# Mutating a nanobody against a Vibrio YhcH/YjgK/YiaL family protein

The target was a YhcH/YjgK/YiaL family protein from Vibrio, possibly a single domain of it. The site consisted mostly of loops, bordered by strand and helix residues.

Target sequence: MLACHFHASDYRALLPALFVRAIDYVVSQDLNALESGRHTIPGIEQDDAFFMILDYQTTAESPVGPEFHHKYCDVQFIIQGEEQFGWAELTDTQHQQLSQEYHYDSQRDICFFDPQLVTLSYQTMSHDQFYLFPPRTAHMPNLSVTKTSQVRKVVIKLKYPA

Starting nanobody (VHH, 121 residues): DVQLQESGGGSVQAGGSLTLSCTASGLNIHLFAMGWYRQAPGKERELIATIRNYRPMLYKDSVQGRFIITRDNTGDNTKSTVTLQMNRLKPEDTAVYYCNTIDSYTYRDTWGQGTRVTVSS

Structure prediction before any mutation:
Amino acid sequence: MLACHFHASDYRALLPALFVRAIDYVVSQDLNALESGRHTIPGIEQDDAFFMILDYQTTAESPVGPEFHHKYCDVQFIIQGEEQFGWAELTDTQHQQLSQEYHYDSQRDICFFDPQLVTLSYQTMSHDQFYLFPPRTAHMPNLSVTKTSQVRKVVIKLKYPA
Amino acid sequence: DVQLQESGGGSVQAGGSLTLSCTASGLNIHLFAMGWYRQAPGKERELIATIRNYRPMLYKDSVQGRFIITRDNTGDNTKSTVTLQMNRLKPEDTAVYYCNTIDSYTYRDTWGQGTRVTVSS
């Protein structure tokens, strides 16, 4: 997992140029005015990058468990509300074995698994930062910080490797 | 849109059993998480049990070993029935029980109307 301040320039040199272009475009939008759901990025093929506006309420316990991916990195940042997420780095072996045991869904590019199989670190989302999850970084979003919160969040899907 | 229909609530004495049922209808309903929440008077709604066709399956610690969640999908993936078998009921299990579905990709949820369970000592 990589946590970056929007106003710190280091990520611009560290990330692929396509990722930086996608992030810059999305951050420049009036994100409170966009409809919930999937959106395209002008000048970028939809299979290479797209973003989603998600609107939901947080829960004290995850009903679905931690998730990981194969095809896309996530870049996530909160627009409204409060959210905590759990995360853990998977080895290549863990990623392969969990994908088989828990039946990775190639159409949604997602796999859920039993949280007892990893030790999760927890992070409260800062409104000043985005969080990048490579495909092998397990993450468990939608957690309440102290109480149920209505959340508006951006998820940018970035094809990996770029 | 997802449609939910719940049944099975009622009154029972402590140590008794009840079975709750929830049928969810919708496109690709087999890909949705389904579960049961409960809300006791003056308390927040709490997750009791969740199930998917695959894993993870979760139980709240206070019901582990007493409650059993099971799921049955139709062959065309447009209906799913989740059953909560509640055994060795205690007065603290008294609550309104809600069926819930969650799109695992968007976290959009749908709630049932609730079914009341009363456990008397």

Numbering is sequential along each chain, not an antibody scheme. At the outset, the binder's CDR2 lay against target P63, H103 and F112 to D114, while CDR3 reached residues including target Y56, V64, R108 and N142. All structures and effects described here were computed, and none was measured in an experiment.

## Trial 1: F32->Y/P56->L/I102->Y

With F32->Y/P56->L/I102->Y, predicted affinity was higher than for the starting design. In CDR2, L56 kept proline's contacts with target F113 and D114 and added target Y102 and F112. In CDR3, binder Y102 still rested on target P63, but also reached V64 and hydrogen-bonded to N142. Y32 in CDR1 only grazed target R108.

Leucine plausibly suited the aromatic patch, and tyrosine offered a hydroxyl that isoleucine lacks, though no mutation was tested separately. This variant became the current lead.

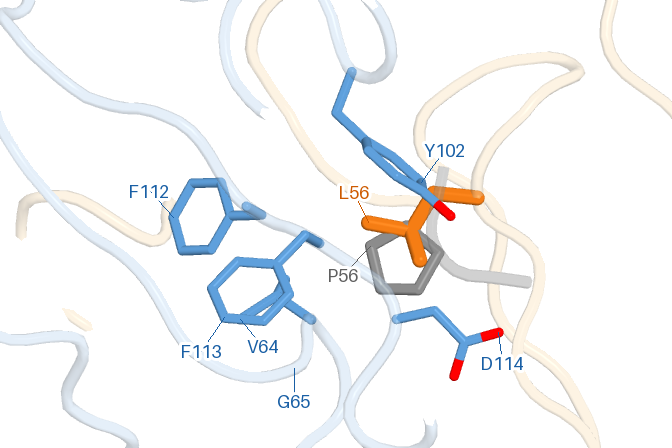
Binder P56->L, old side chain gray and new one orange, with target V64, Y102, F112, F113 and D114 in blue. Dashes in these pictures mark polar contacts in a single prediction; the discussion ignores those that don't recur across predictions.

## Trial 2: Y105->E

Y105->E in CDR3 was predicted to strengthen binding. Tyrosine had lain against target M52 and R108. Glutamate gave up M52 but stayed against that arginine and formed a salt bridge with it, while binder D103 lost its own bridge. An acidic side chain may have complemented the positive charge better from this position. The mutation was kept.

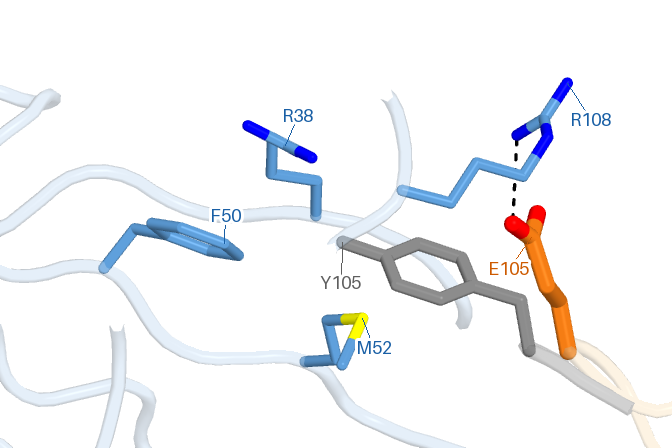
Binder Y105->E with target R38, F50, M52 and R108.

## Trial 3: N53->L/Y102->I/Y107->W

After N53->L/Y102->I/Y107->W, computed binding went down sharply. Returning binder position 102 to isoleucine preserved contact with target P63 but removed its V64 contact and N142 hydrogen bond. Also in CDR3, W107 held target Y56 and N142 while trading L54 and P141 for P63 and V64. Binder position 53 made no lasting contact in either form, so the tyrosine replacements were the likelier cause. The current lead stood.

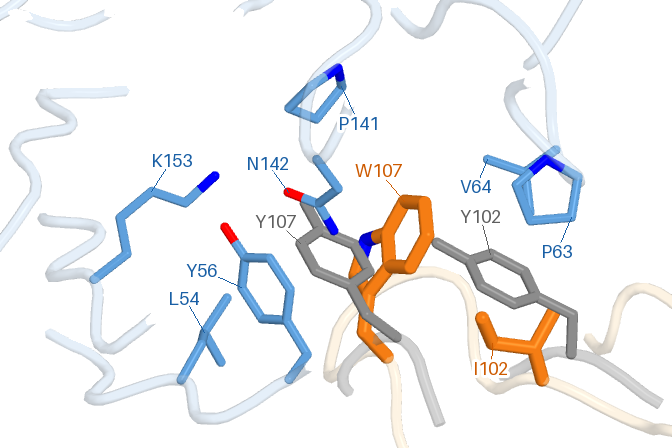
Binder Y107->W and Y102->I among target L54, Y56, P63, V64, P141 and N142.

## Trial 4: A33->V/Y102->S/Y107->L

A33->V/Y102->S/Y107->L was expected to reduce affinity greatly. The variant could not be placed reliably on the target, leaving its contacts unknown. In the current lead, A33 in CDR1 only brushed target P63 and V64, whereas the two tyrosines together covered those residues and target L54, Y56, P141 and N142. Removing both rings probably sacrificed much of that packing. None of the mutations was kept.

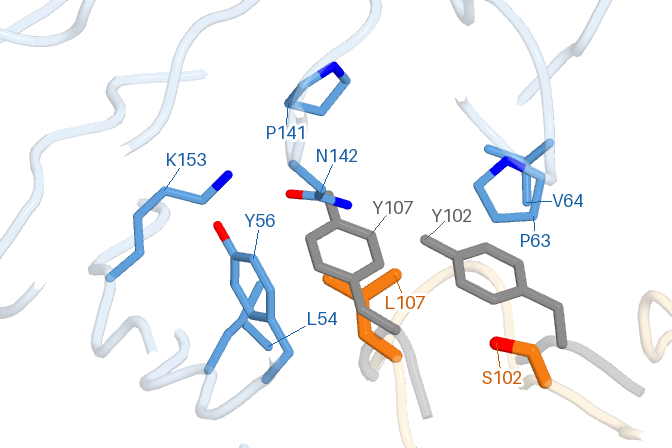
Binder Y107->L and Y102->S with target L54, Y56, P63, V64, P141 and N142.

## Trial 5: S104->T

With S104->T in CDR3, predicted binding was reduced. Serine had touched target V64 and F112; threonine kept F112, lost V64 and hydrogen-bonded to target R108. Binder R55, L56 and L58 also lost packing against target E101, D114 and P115, respectively. The added methyl group may have shifted CDR2 enough to outweigh the new bond. The current lead retained serine.

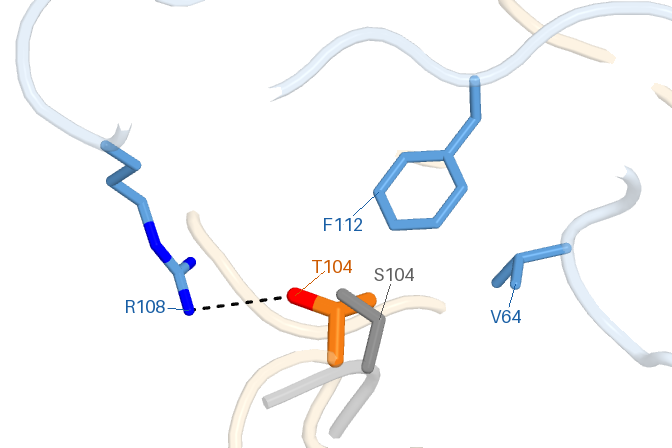
Binder S104->T beside target V64, R108 and F112.

## Trial 6: L31->M/L56->W/S104->Y

L31->M/L56->W/S104->Y gave much lower predicted affinity and was dropped. No dependable bound arrangement emerged. Previously, L31 in CDR1 had leaned on target R108, and binder L56 and S104 had both met target F112. Two large rings around the same phenylalanine could have crowded the interface, though no contacts were available to confirm this.

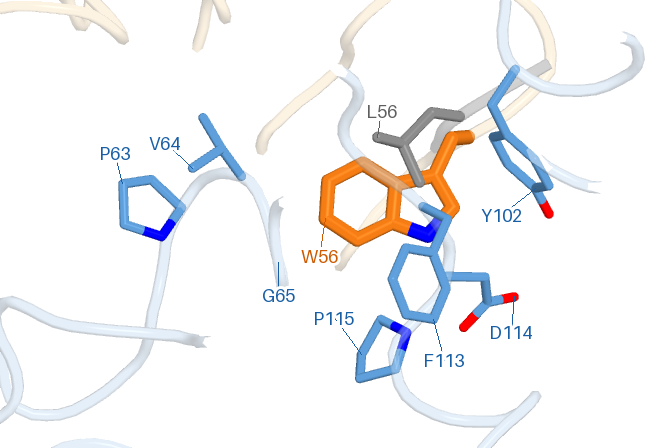
Binder L56->W with target P63, V64, Y102, F113, D114 and P115.

## Trial 7: L31->M/S104->N/E105->A

L31->M/S104->N/E105->A was predicted to weaken binding severely. Again, the binder's position was too uncertain to read contacts. Alanine could not reproduce the salt bridge from binder E105 to target R108, and asparagine put a larger polar group where serine had met target V64 and F112. Either might have hurt, as might the methionine shared with trial 6. The current lead was retained.

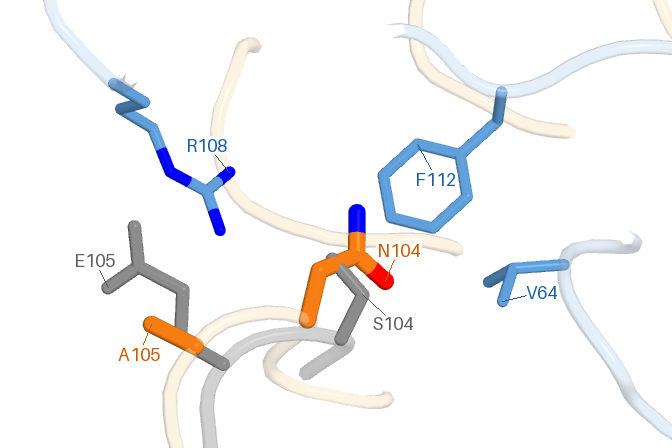
Binder S104->N and E105->A near target V64, R108 and F112.

## Trial 8: D103->N

On mutating D103->N in CDR3, computed binding went up. Neither residue made a persistent target contact, so the contacts did not explain the gain. The aspartate had lost its salt bridge in trial 2, and removing an unpaired charge near binder E105 may have helped. N103 was carried forward.

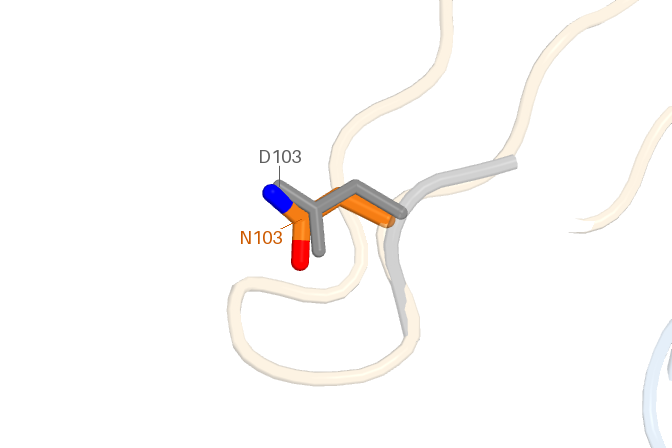
Binder D103->N, with no target residue near enough to draw.

## Trial 9: T50->F/R55->T/L56->V

For the CDR2 mutations T50->F/R55->T/L56->V, predicted affinity was far lower. F50 still touched target P63 but lacked threonine's hydrogen bond to its backbone. Binder T55 lay against target Y102, replacing arginine's salt bridge to target E101. V56 lost all of leucine's steady contacts, probably being too short to reach the aromatic patch. New contacts from binder L47, M57 and L58 did not compensate, and the variant was set aside.

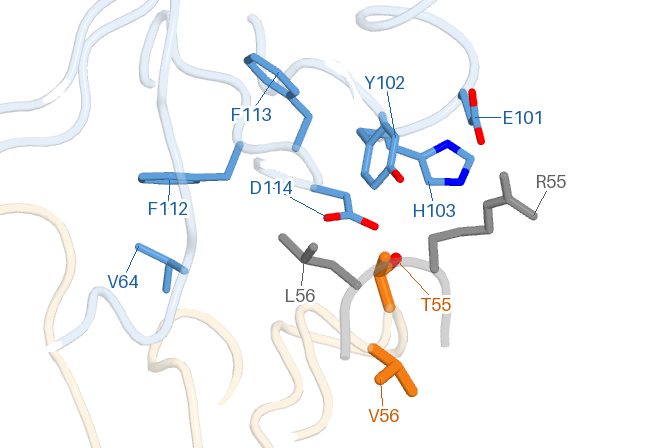
Binder L56->V and R55->T with target E101, Y102, F112, F113 and D114.

## Trial 10: T50->M/R55->L/L58->V

T50->M/R55->L/L58->V left predicted binding greatly reduced. Methionine stayed against target P63 without the backbone hydrogen bond, L55 lost the bridge to target E101, and V58 no longer reached target V64 and P115. Binder L56 also came away from target F112. CDR2 thus gave up both polar anchoring and hydrophobic packing, either of which could have mattered. The current lead stayed as it was.

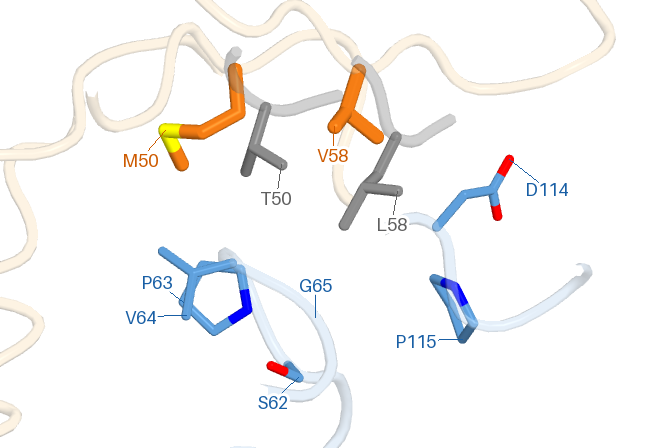
Binder L58->V and T50->M beside target S62, P63, V64 and P115.

## Trial 11: R52->A/Y54->F/Y107->W

With R52->A/Y54->F/Y107->W, computed binding fell steeply. In CDR2, A52 kept target V64 but lost F112, and F54, now without a hydroxyl, only skimmed target H103, D105 and R108. Binder E105 lost its salt bridge. W107 preserved tyrosine's contacts and added target K153 and V155, yet this wider footprint did not rescue the combination, which was discarded.

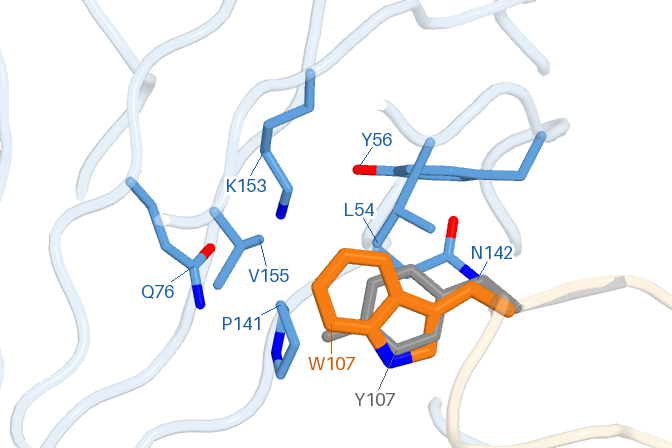
Binder Y107->W among target L54, Y56, P141, N142, K153 and V155.

## Trial 12: Y54->L/L56->I/T106->Y

Y54->L/L56->I/T106->Y was expected to reduce affinity by a wide margin and was not kept. Binder positions 54 and 106 had marginal contacts at most, before and after. The clearest change was at I56, which lost leucine's hold on target Y102 and F112 to D114. Like valine, isoleucine branches next to the backbone, suggesting that shape mattered beyond hydrophobicity. Binder L58 also lost target V64, and binder R108 lost its hydrogen bond to the target D55 backbone.

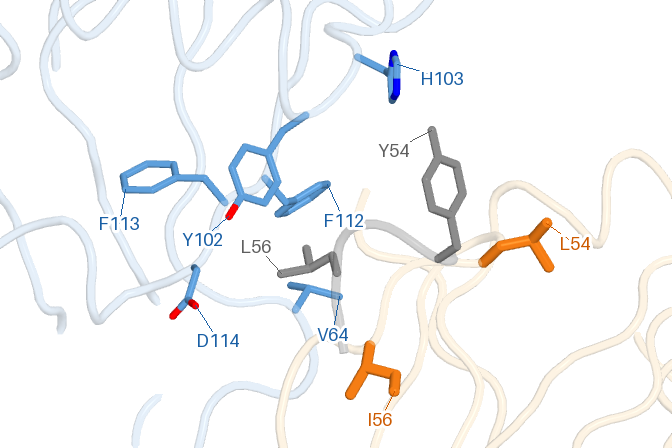
Binder L56->I and Y54->L with target Y102, H103, F112, F113 and D114.

## Trial 13: R52->N/S104->T/R108->Q

R52->N/S104->T/R108->Q was expected to enhance affinity. N52 only brushed target F112, where arginine had packed against both V64 and F112. T104 kept serine's contact with target F112 and added a hydrogen bond to target R108. In CDR3, Q108 preserved the bond to the target D55 backbone, while binder Y54 gained packing and a hydrogen bond with target D105.

S104->T alone had lowered predicted affinity, so its surroundings may have mattered: a smaller residue at binder position 52 could have made room for it. Alternatively, the other mutations outweighed its cost. All three entered the current lead.

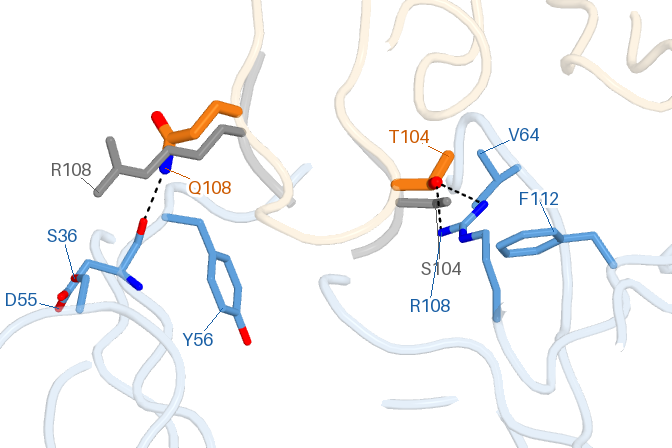
Binder S104->T and R108->Q with target D55, Y56, V64, R108 and F112.

## Trial 14: T50->S/N52->K/L58->N

T50->S/N52->K/L58->N was predicted to weaken binding greatly. S50 retained threonine's interactions with target P63, and K52 settled against target F112. N58 exchanged leucine's packing on target V64 and P115 for a hydrogen bond to the S62 backbone, plausibly a poor trade on a nonpolar surface. Binder Y54 also lost target D105, and L56 lost target Y102. The mutations were not adopted.

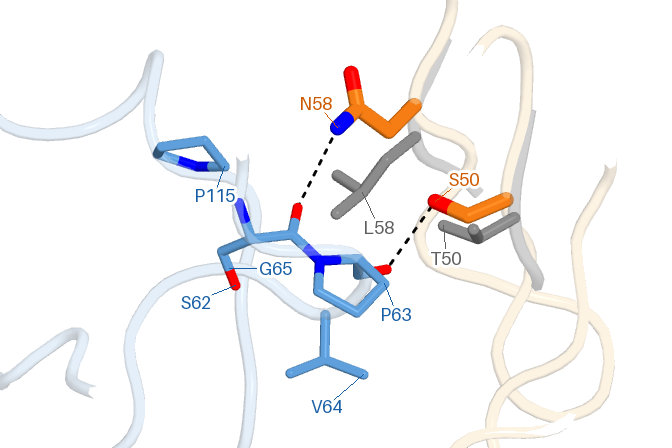
Binder L58->N and T50->S near target S62, P63, V64 and P115.

## Trial 15: L31->F

After L31->F in CDR1, predicted binding was essentially unchanged. Phenylalanine lay against target R108 as leucine had. Binder E105 lost its salt bridge, suggesting that the bridge was dispensable here or that the ring offset its loss. The current lead kept leucine.

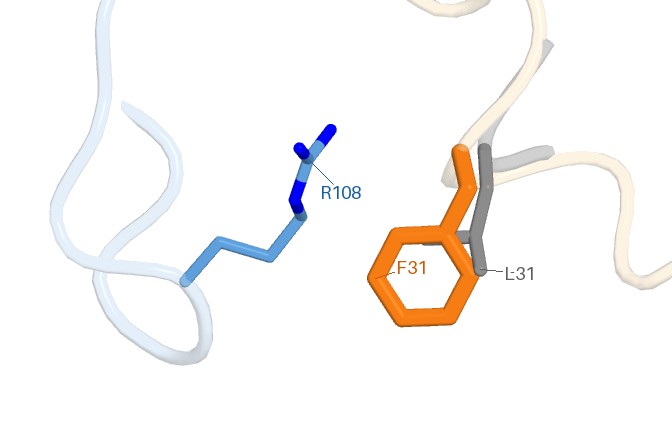
Binder L31->F beside target R108.

## The final design

The best design came from trial 13 and carried F32->Y/R52->N/P56->L/I102->Y/D103->N/S104->T/Y105->E/R108->Q. Its predicted affinity was far higher than that of the starting nanobody, and its interface was modelled with confidence.

Final sequence: DVQLQESGGGSVQAGGSLTLSCTASGLNIHLYAMGWYRQAPGKERELIATINNYRLMLYKDSVQGRFIITRDNTGDNTKSTVTLQMNRLKPEDTAVYYCNTYNTETYQDTWGQGTRVTVSS

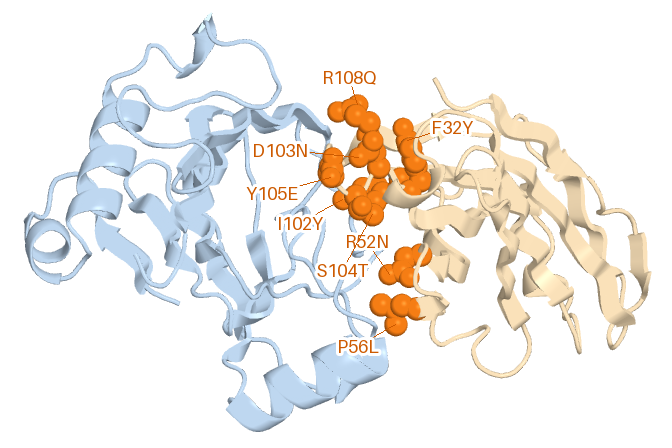
The whole final complex, target pale blue and binder pale orange, with side chains that differ from the start as orange spheres.

## What this target wants from a binder

The predictions favored tyrosines at binder positions 102 and 107. The first covered target P63 and V64 and hydrogen-bonded to N142; the second lay across target L54, Y56, P141 and N142. In CDR2, they favored leucine at 56 for the aromatic patch around target F112, leucine at 58 for target V64 and P115, and a small hydroxyl-bearing residue at 50 for the target P63 backbone.

Around target R108, the preferred design placed a hydrophobic residue at 31, glutamate at 105, and hydroxyls from T104 and Y54, the latter also bonding to target D105. Neutral asparagine outperformed aspartate at binder position 103, and glutamine at 108 sufficed for the target D55 backbone.

The predictions argued against replacing the tyrosines at 102 and 107, beta-branching at 56, shorter or polar residues at 58, and bulky residues at 50 or 104. These warnings came from combined mutations, so each is less certain than the result for its whole variant.